Nanobody swaps against the CcgAII protein

A helical tyrosine stands out on the CcgAII protein from Alcanivoracaceae: two loops of the starting binder, a 122-residue nanobody, meet on it. All structures and effects on binding described here come from prediction, with no laboratory test behind them.

Target sequence: MSDSIHATVPETIAANVQHLANSAQHGCGCSYEIYQDTFSQRVDALLATTEDSTAKAAILNVAREFDYVTRAELSAMREDWMDDGACRHGLDPDCCPLGCGDL

Starting nanobody: EVQLVESGGGLVQPGGSLRLSCAASGFTTPPLQMAWYRQAPGKGRELVAGIIGQYFTNYADSVKGRFTISRDNAKNTLYLQMNSLRPEDTAVYYCAADTRYRSSSGGLYPYWGQGTLVTVSS

Predicted complex (target, then binder):
């Protein structure tokens, strides 16, 4: 039936990270800020439950391909975005709050 | 000097496919946002698909499931794969880019290509 328990590193790592990215994108659909924050939080959670340092490095390498950023990097990016008029709350007028799930 | 040059347009029958390319040059780093717009005769310019960063994409409802936007930062090239083409897809397609993310720009991109014509007709 399902082969998820037999998935192996590193194909399993790439698939898991891609699933996190897909899930984060569907969660908001149109807000890049919310996507990046959500995805990066989920990657951080995955890293926290991963003890093997080789697996952690692989997770990070794949996650960077989906725009993963650390909390510090995200804070720096948000400061720059606010200088250019980006929405502080991840709400994009073009992506109406009613269109971003529970926003 | 920044330039965006579209290619790949042409005449195709309904149900056919085309792949558009947009070669970007003159940027010191890959643009953060890129998009495809189109303008049919007598109509306004409309967003077709956008990409922010390397992954985050969005699509106009009229093209979802048929068109795919992608980019190759090593080649500084934006792509639009167009499948299951319909006569209403006939338009001039434009590439647009911005080095910054501006969530409320509303299609006000600083850099635009000259466009490539796509005609879908029997």
């Amino acid at each position: 039936m399902s082969d998820s328990i037999h998935a192996t590193v590193p194909e399993t790592i790439a698939a898991n990270v891609q699933h996190l990215a897909n899930s984060a994108q569907h969660g908001c659909g149109c807000s890049y800020e919310i996507y990046q924050d959500t995805f990066s939080q989920r990657v951080d959670a995955l890293l926290a439950t991963t003890e093997d340092s080789t697996a952690k490095a692989a997770i990070l390498n794949v996650a960077r391909e989906f725009d993963y950023v650390t909390r510090a990097e995200l804070s720096a990016m948000r400061e720059d975005w606010m200088d250019d008029g980006a929405c502080r709350h991840g709400l994009d007028p073009d992506c109406c709050p009613l269109g971003c799930g529970d926003l | 000097e920044v330039q965006l040059v579209e290619s790949g347009g042409g005449l195709v029958q309904p149900g056919g496919s085309l792949r558009l390319s947009c070669a970007a040059s003159g940027f010191t780093t890959p643009p953060l946002q890129m998009a495809w717009y189109r303008q049919a005769p007598g109509k306004g310019r409309e967003l077709v698909a956008g990409i922010i960063g390397q992954y985050f994409t969005n699509y106009a409802d009229s093209v979802k499931g048929r068109f795919t936007i992608s980019r190759d930062n090593a080649k500084n090239t934006l792509y639009l794969q167009m499948n299951s083409l319909r006569p209403e897809d006939t338009a001039v397609y434009y590439c647009a880019a911005d080095t910054r993310y501006r969530s409320s720009s509303g299609g006000l991109y600083p850099y635009w290509g000259q466009g490539t014509l796509v005609t879908v007709s029997s």

Numbering runs sequentially along each chain and follows no antibody scheme. That tyrosine is target Tyr32, and it is met by binder Ile52 and Phe56 from CDR2 and Tyr101 from CDR3. Each candidate is made from, and compared with, the best design so far, called the template. Swapped residues always belong to the binder, and the partners they touch to the target.

1. Gln54→Asn + Tyr55→Leu + Phe56→Gln alters CDR2, where Gln54 hydrogen-bonds to Arg64 and Asp67, Tyr55 lies against Ala21, Gln25, Tyr35 and Phe66, and Phe56 reaches Tyr32. Relative to the template, predicted binding deteriorates. No reliable pose emerges. Losing two aromatic rings is a plausible cause, though the swaps cannot be separated.

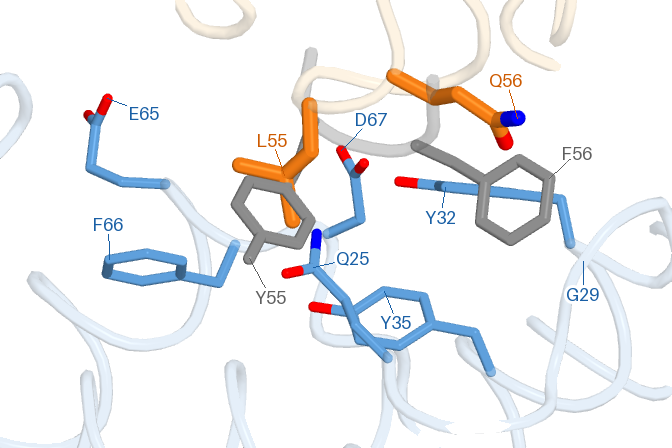
Tyr55→Leu + Phe56→Gln near target Gln25, Tyr32, Tyr35 and Phe66, with old side chains gray, new ones orange and target residues blue. In every panel, a dashed line is a polar contact in that particular model; some don't hold up in repeat predictions, and the text doesn't count them.

2. Phe56→Thr replaces just the ring that rests on Gln25, Cys30, Ser31, Tyr32 and Tyr35. The modelled hold on the target is looser. The binder's placement becomes uncertain, probably because threonine is too small to cover this broad patch.

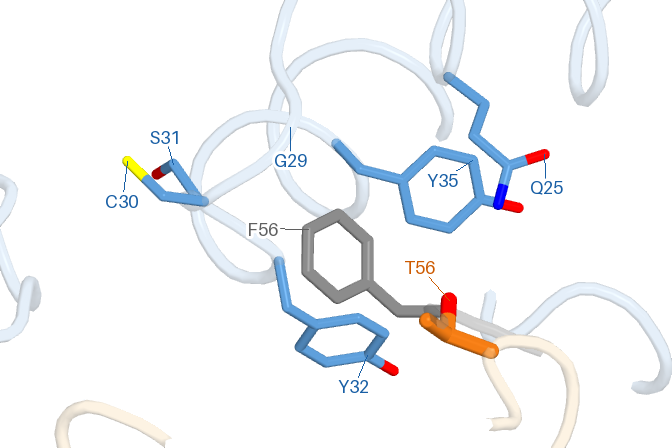
Phe56→Thr beside target Gln25, Cys30, Tyr32 and Tyr35.

3. Gln54→Asn + Tyr101→Arg + Ser104→Leu spans both loops. Gln54 bonds to Arg64 and Asp67, Tyr101 contacts Tyr32, Glu33 and Trp81, and Ser104 grazes Gly85 and Pro93. Computed affinity rises, and this becomes the template. In a shifted pose, Asn54 keeps only its backbone bond to Asp67, Leu104 has no consistent partner, and Arg101 forms a salt bridge with Glu33. A positive charge should suit this acidic surface, but its share of the gain is not isolated.

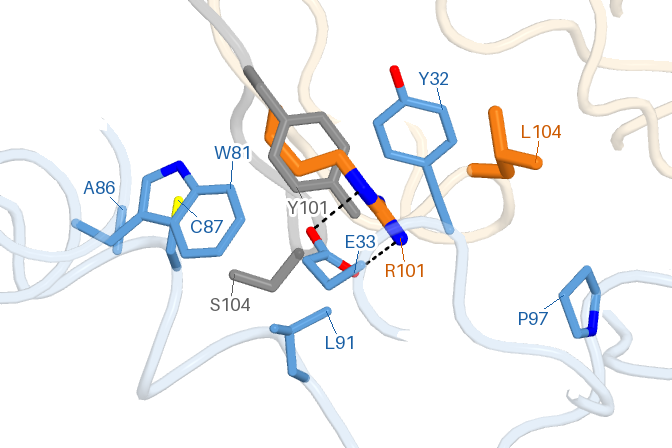
Tyr101→Arg + Ser104→Leu with target Tyr32, Glu33, Trp81 and Leu91.

4. Ile52→Tyr + Phe56→Asn + Asn58→Tyr changes two residues that lean on Tyr32, along with Asn58, which has no lasting contact. The prediction is far worse. There is no trustworthy pose to inspect, but tyrosines added nearby apparently cannot stand in for the ring at 56.

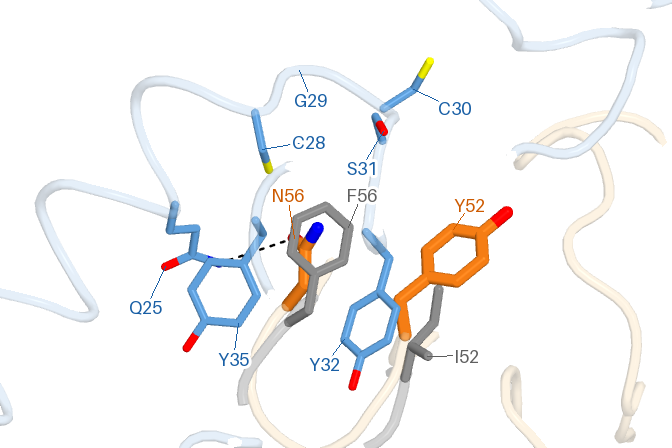
Phe56→Asn + Ile52→Tyr near target Gln25, Cys30, Tyr32 and Tyr35.

5. Phe56→Ile puts a branched aliphatic group in place of the ring against Tyr32 and Tyr35. Predicted binding deteriorates sharply. The complex has no dependable arrangement, which suggests that hydrophobicity is not enough and the patch favors a broad, flat side chain.

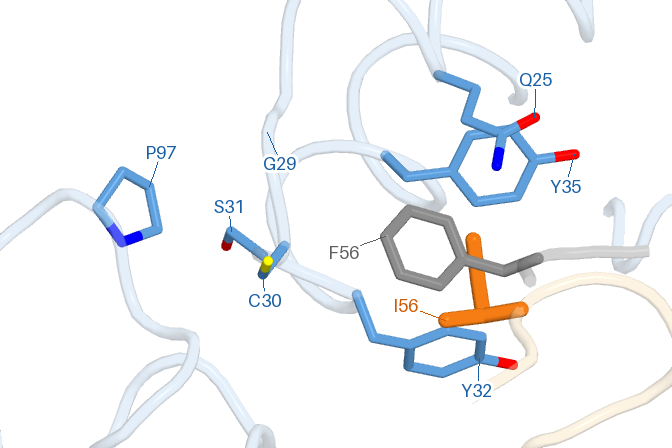
Phe56→Ile beside target Cys30, Ser31, Tyr32 and Tyr35.

6. Pro110→Ala changes a CDR3 residue with no regular target contact. The modelled hold is tighter, and the swap is carried forward. Alanine finds no partner either, and binder Arg101 stops packing against Glu33, so the contacts do not explain the gain. Removing proline's backbone constraint may let the loop settle differently.

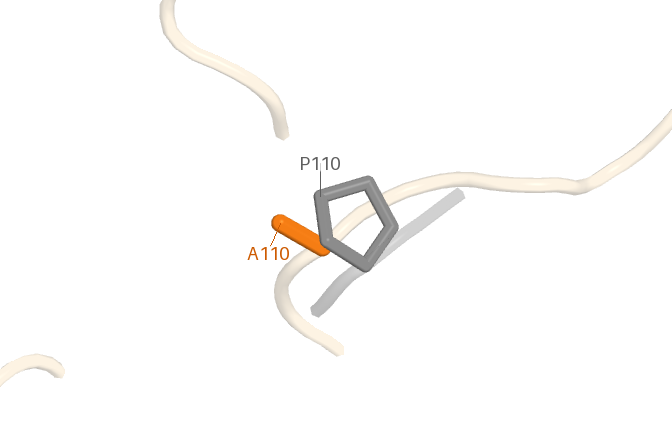
Pro110→Ala, with no target residue close enough to draw.

7. Ser105→Tyr replaces a small side chain hydrogen-bonded to target Asp102. Expected affinity falls. The pose shifts, Tyr105 only brushes Cys30, and the salt bridges from binder Arg100 to Asp84 and binder Arg101 to Asp92 disappear. In this version of the loop, the ring seems to fit only at the expense of charge pairing.

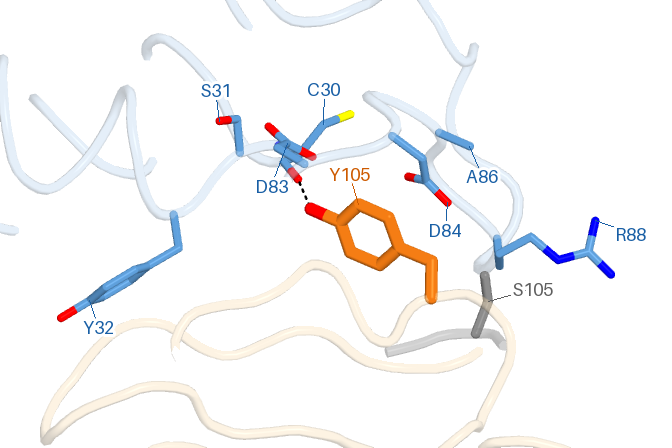
Ser105→Tyr, with the old binder laid onto the new pose, near target Cys30, Tyr32 and Asp84.

8. Ile52→Val + Tyr55→Phe + Ser105→Leu involves the Ile52 contact with Tyr32, the Tyr55 site around Asn22 and Phe66, and the Ser105 bond to Asp102. The candidate is predicted to be worse. Val52 still reaches Tyr32 and Phe55 keeps its neighbors except Asn22, while Leu105 has no stable contact. The loss of either hydroxyl could be responsible.

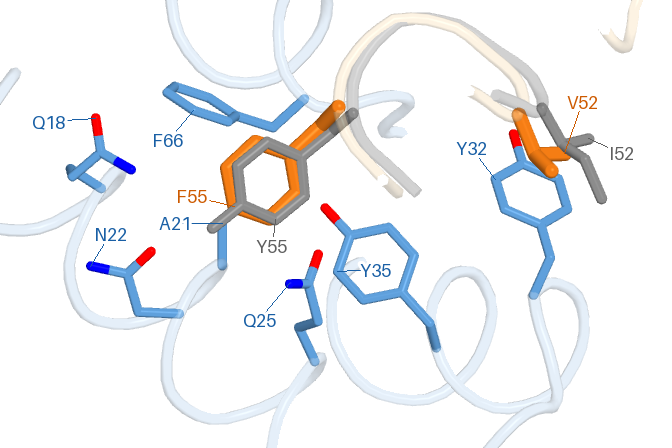
Tyr55→Phe + Ile52→Val among target Asn22, Tyr32, Tyr35 and Phe66.

9. Arg101→Tyr + Ser105→Ile + Gly106→Leu alters CDR3. Arg101 now pairs with Glu33, Asp92 and Asp94 and rests on Trp81, while Ser105 bonds to Asp102 and Gly106 skims it. Computed binding deteriorates greatly. No convincing pose remains, plausibly because the loop gives up charge and hydrogen bonding opposite a cluster of carboxylates.

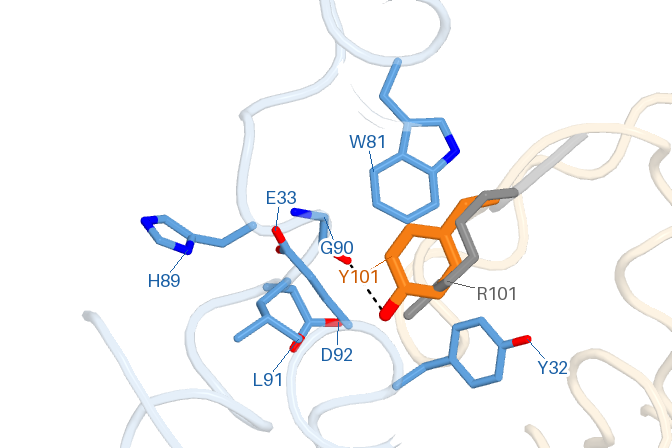
Arg101→Tyr with target Tyr32, Glu33, Trp81 and Asp92.

10. Arg102→His + Ser103→Phe + Gly106→Tyr replaces a serine bonded to Asp94 and the backbone of target Gly101, and two residues in slight contact with Asp94 and Asp102. The predicted hold is far looser. The new rings make glancing contacts at most. Binder Arg101 gains a bond to Gln36, but the salt bridges to Asp84 and Asp92 go, as does the backbone bond from binder Tyr55 to Asp67. The added bulk may unseat both loops.

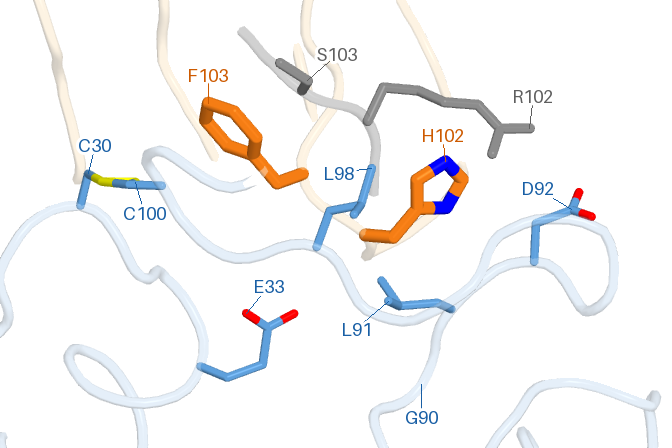
Ser103→Phe + Arg102→His, with the old binder laid onto the new pose, near target Gly90, Leu91 and Asp92.

11. Ser103→Arg + Ser105→Tyr + Gly106→Ser changes the stretch facing target Asp94, Gly101 and Asp102. Modelled affinity rises greatly, giving a new template. Arg103 forms a salt bridge with Asp94, lies along Pro93 and keeps the bond to Gly101. Tyr105 packs against Asp94 and bonds to it through its own backbone, while Ser106 just reaches it. The added charge is an attractive explanation, though untested alone. Tyr105 was unfavorable by itself in candidate 7, so its fit probably depends on its neighbors.

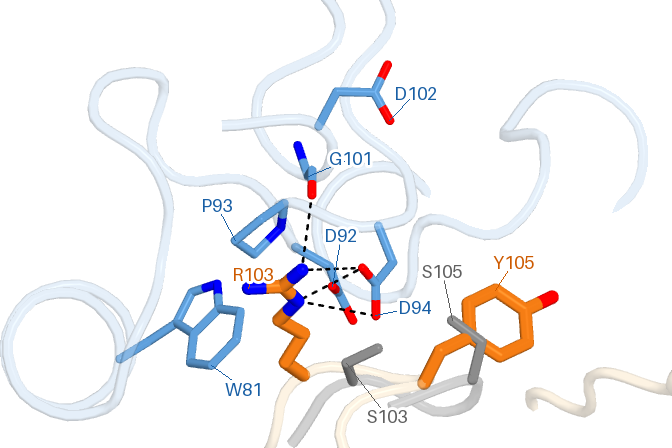
Ser103→Arg + Ser105→Tyr with target Pro93, Asp94, Gly101 and Asp102.

12. Leu104→Phe enlarges a residue that now sits against Cys30 and makes a backbone hydrogen bond to Asp92. The prediction is much worse. Phe104 loses both interactions and merely grazes Asp92, suggesting that the rigid ring cannot occupy leucine's place.

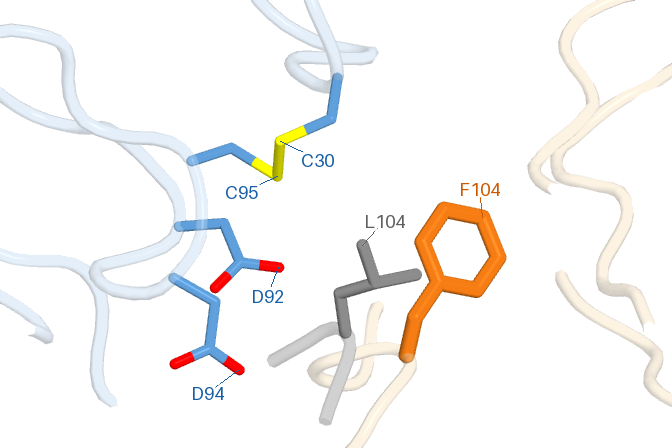
Leu104→Phe near target Cys30, Asp92, Asp94 and Cys95.

13. Ile52→Trp enlarges a side chain touching Tyr32. Predicted binding is essentially unchanged, and the template keeps isoleucine. Trp52 still meets Tyr32. Elsewhere, contacts with Asn22, Cys30 and Cys95 appear, while binder Arg101 loses its packing against Asp92. The position seems to have room for bulk without rewarding it.

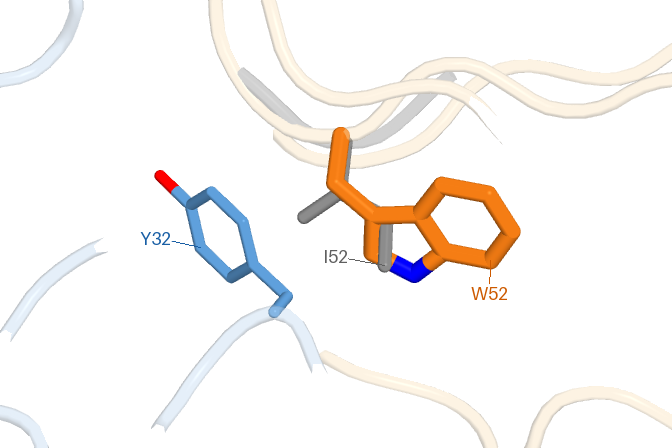
Ile52→Trp beside target Tyr32.

14. Ile52→Val + Arg103→Gln + Tyr105→Val trims the residue on Tyr32 and replaces two that hold Asp94. The computed hold is much looser. Val52 retains Tyr32, but Gln103 scarcely reaches Asp94, Val105 has no steady partner, and binder Arg100 loses its bridge to Asp84. The contacts point to lost charge and packing in CDR3 as the likelier cause.

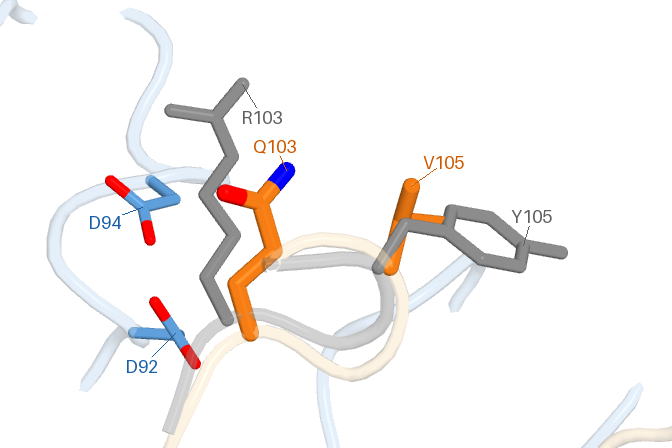
Arg103→Gln + Tyr105→Val, with the old binder laid onto the new pose, near target Asp92 and Asp94.

15. Leu32→Phe + Leu104→Phe + Tyr105→Val combines a CDR1 residue that brushes target Tyr32 with the CDR3 pair on Cys30, Asp92 and Asp94. Expected affinity falls steeply. Binder Phe32 does pack against Tyr32, but Phe104 and Val105 only skim Asp94, and the bridges to Asp84 and Asp92 break. Given candidate 12, Phe104 could be enough to explain this.

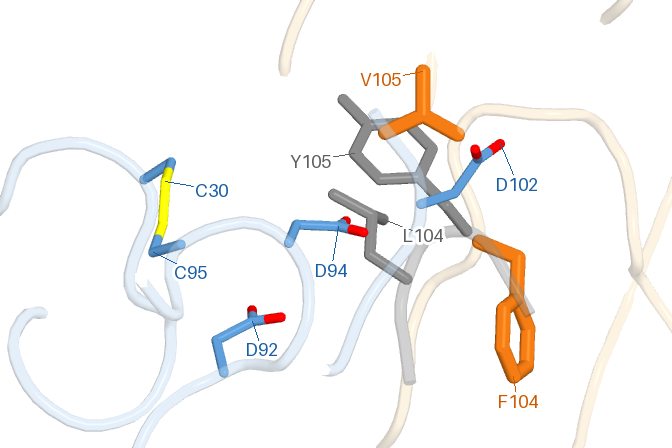
Leu104→Phe + Tyr105→Val near target Cys30, Asp92 and Asp94.

16. Ile52→Phe + Phe56→Leu + Tyr105→Ile changes both CDR2 contacts with Tyr32 and the ring on Asp94. The candidate is predicted to be far worse. The binder cannot be placed with confidence. That matches every other removal of Phe56, although the accompanying swaps may contribute.

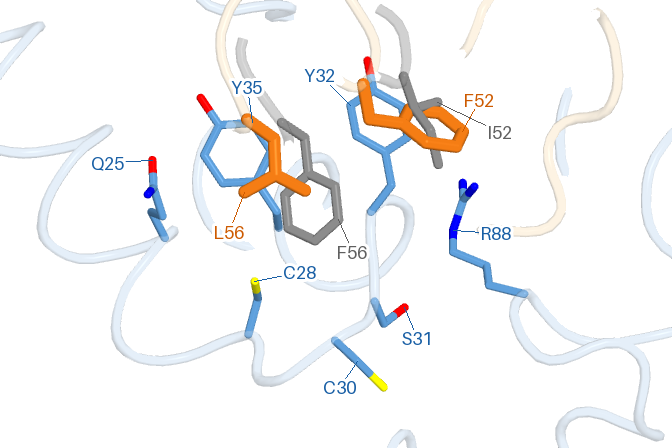
Phe56→Leu + Ile52→Phe among target Cys28, Cys30, Tyr32 and Tyr35.

17. Arg101→Tyr + Leu104→Ser + Tyr105→Ser restores starting residues at positions that touch Glu33, Trp81, Cys30, Asp92 and Asp94. Modelled binding deteriorates severely. Tyr101 returns to Tyr32, Glu33 and Trp81 and adds a backbone bond with Met82, Ser104 meets Gly85, and Ser105 bonds to Asp94. However, the salt bridges from binder positions 100, 101 and 103 are lost, and the new contacts apparently cannot compensate.

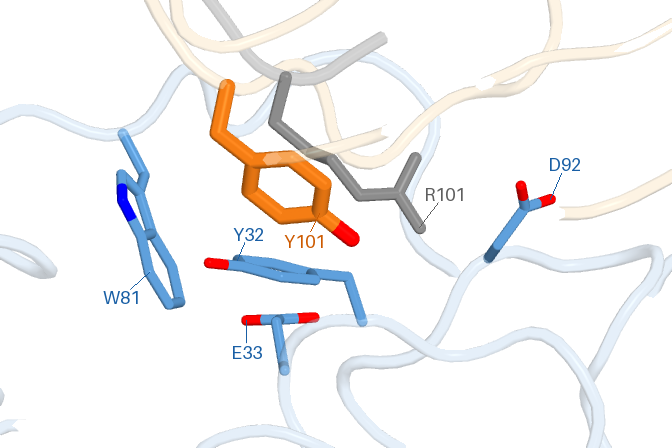
Arg101→Tyr among target Tyr32, Glu33, Trp81 and Asp92.

18. Tyr55→Arg + Thr57→Val + Arg102→Leu changes two peripheral residues and the tyrosine that lies on Ala21, Gln25, Tyr35 and Phe66 and bonds to Asn22 and Asp67. The predicted hold is looser. Arg55 keeps only Phe66, while Val57 and Leu102 remain marginal. Binder Asn54 gains bonds to the backbone of Arg64 and Glu65, but these probably fall short of replacing the ring in its largely uncharged site.

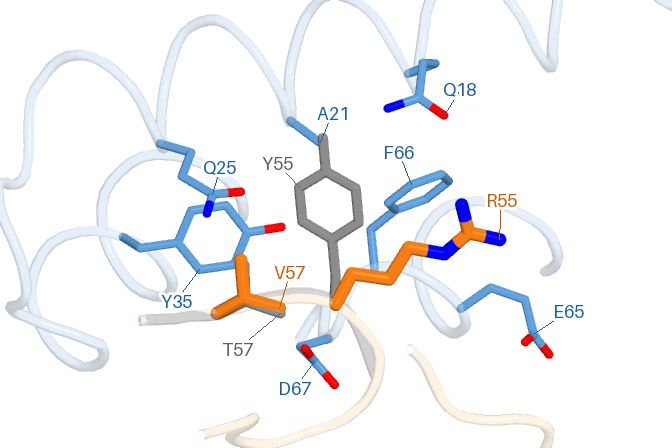
Tyr55→Arg + Thr57→Val near target Ala21, Gln25, Tyr35 and Phe66.

The best design overall is candidate 11, which carries Gln54→Asn + Tyr101→Arg + Ser103→Arg + Ser104→Leu + Ser105→Tyr + Gly106→Ser + Pro110→Ala. It is predicted to bind far better than the starting nanobody, and its interface is modelled with moderate confidence.

Final nanobody: EVQLVESGGGLVQPGGSLRLSCAASGFTTPPLQMAWYRQAPGKGRELVAGIIGNYFTNYADSVKGRFTISRDNAKNTLYLQMNSLRPEDTAVYYCAADTRRRRLYSGLYAYWGQGTLVTVSS

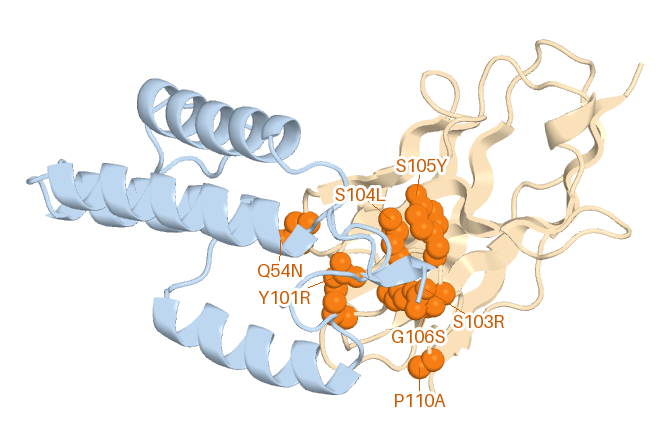
The whole final complex, with the target pale blue, the binder pale orange and side chains that differ from the start as orange spheres.

Against this target, the predictions favor aromatic packing from CDR2 and positive charge from CDR3. In CDR2 they favor phenylalanine at 56, covering the patch around target Cys30, Tyr32 and Tyr35, where neither threonine nor isoleucine substitutes. They also favor tyrosine at 55, which packs against Phe66 and bonds to Asn22, although that evidence comes from combined swaps. The backbone at 54 and 55 bonds to target Asp67, and position 52 accepts isoleucine or tryptophan against Tyr32.

In CDR3 the predictions favor arginines at 100, 101 and 103, facing target Asp84, Glu33, Asp92 and Asp94. They prefer leucine to phenylalanine at 104 and alanine to proline at 110, and they favor tyrosine at 105 only in the company of binder Arg103 and Ser106. The changes to avoid are removing the CDR2 rings, crowding positions 102 to 104 with new ones, and trading the salt bridges for neutral contacts.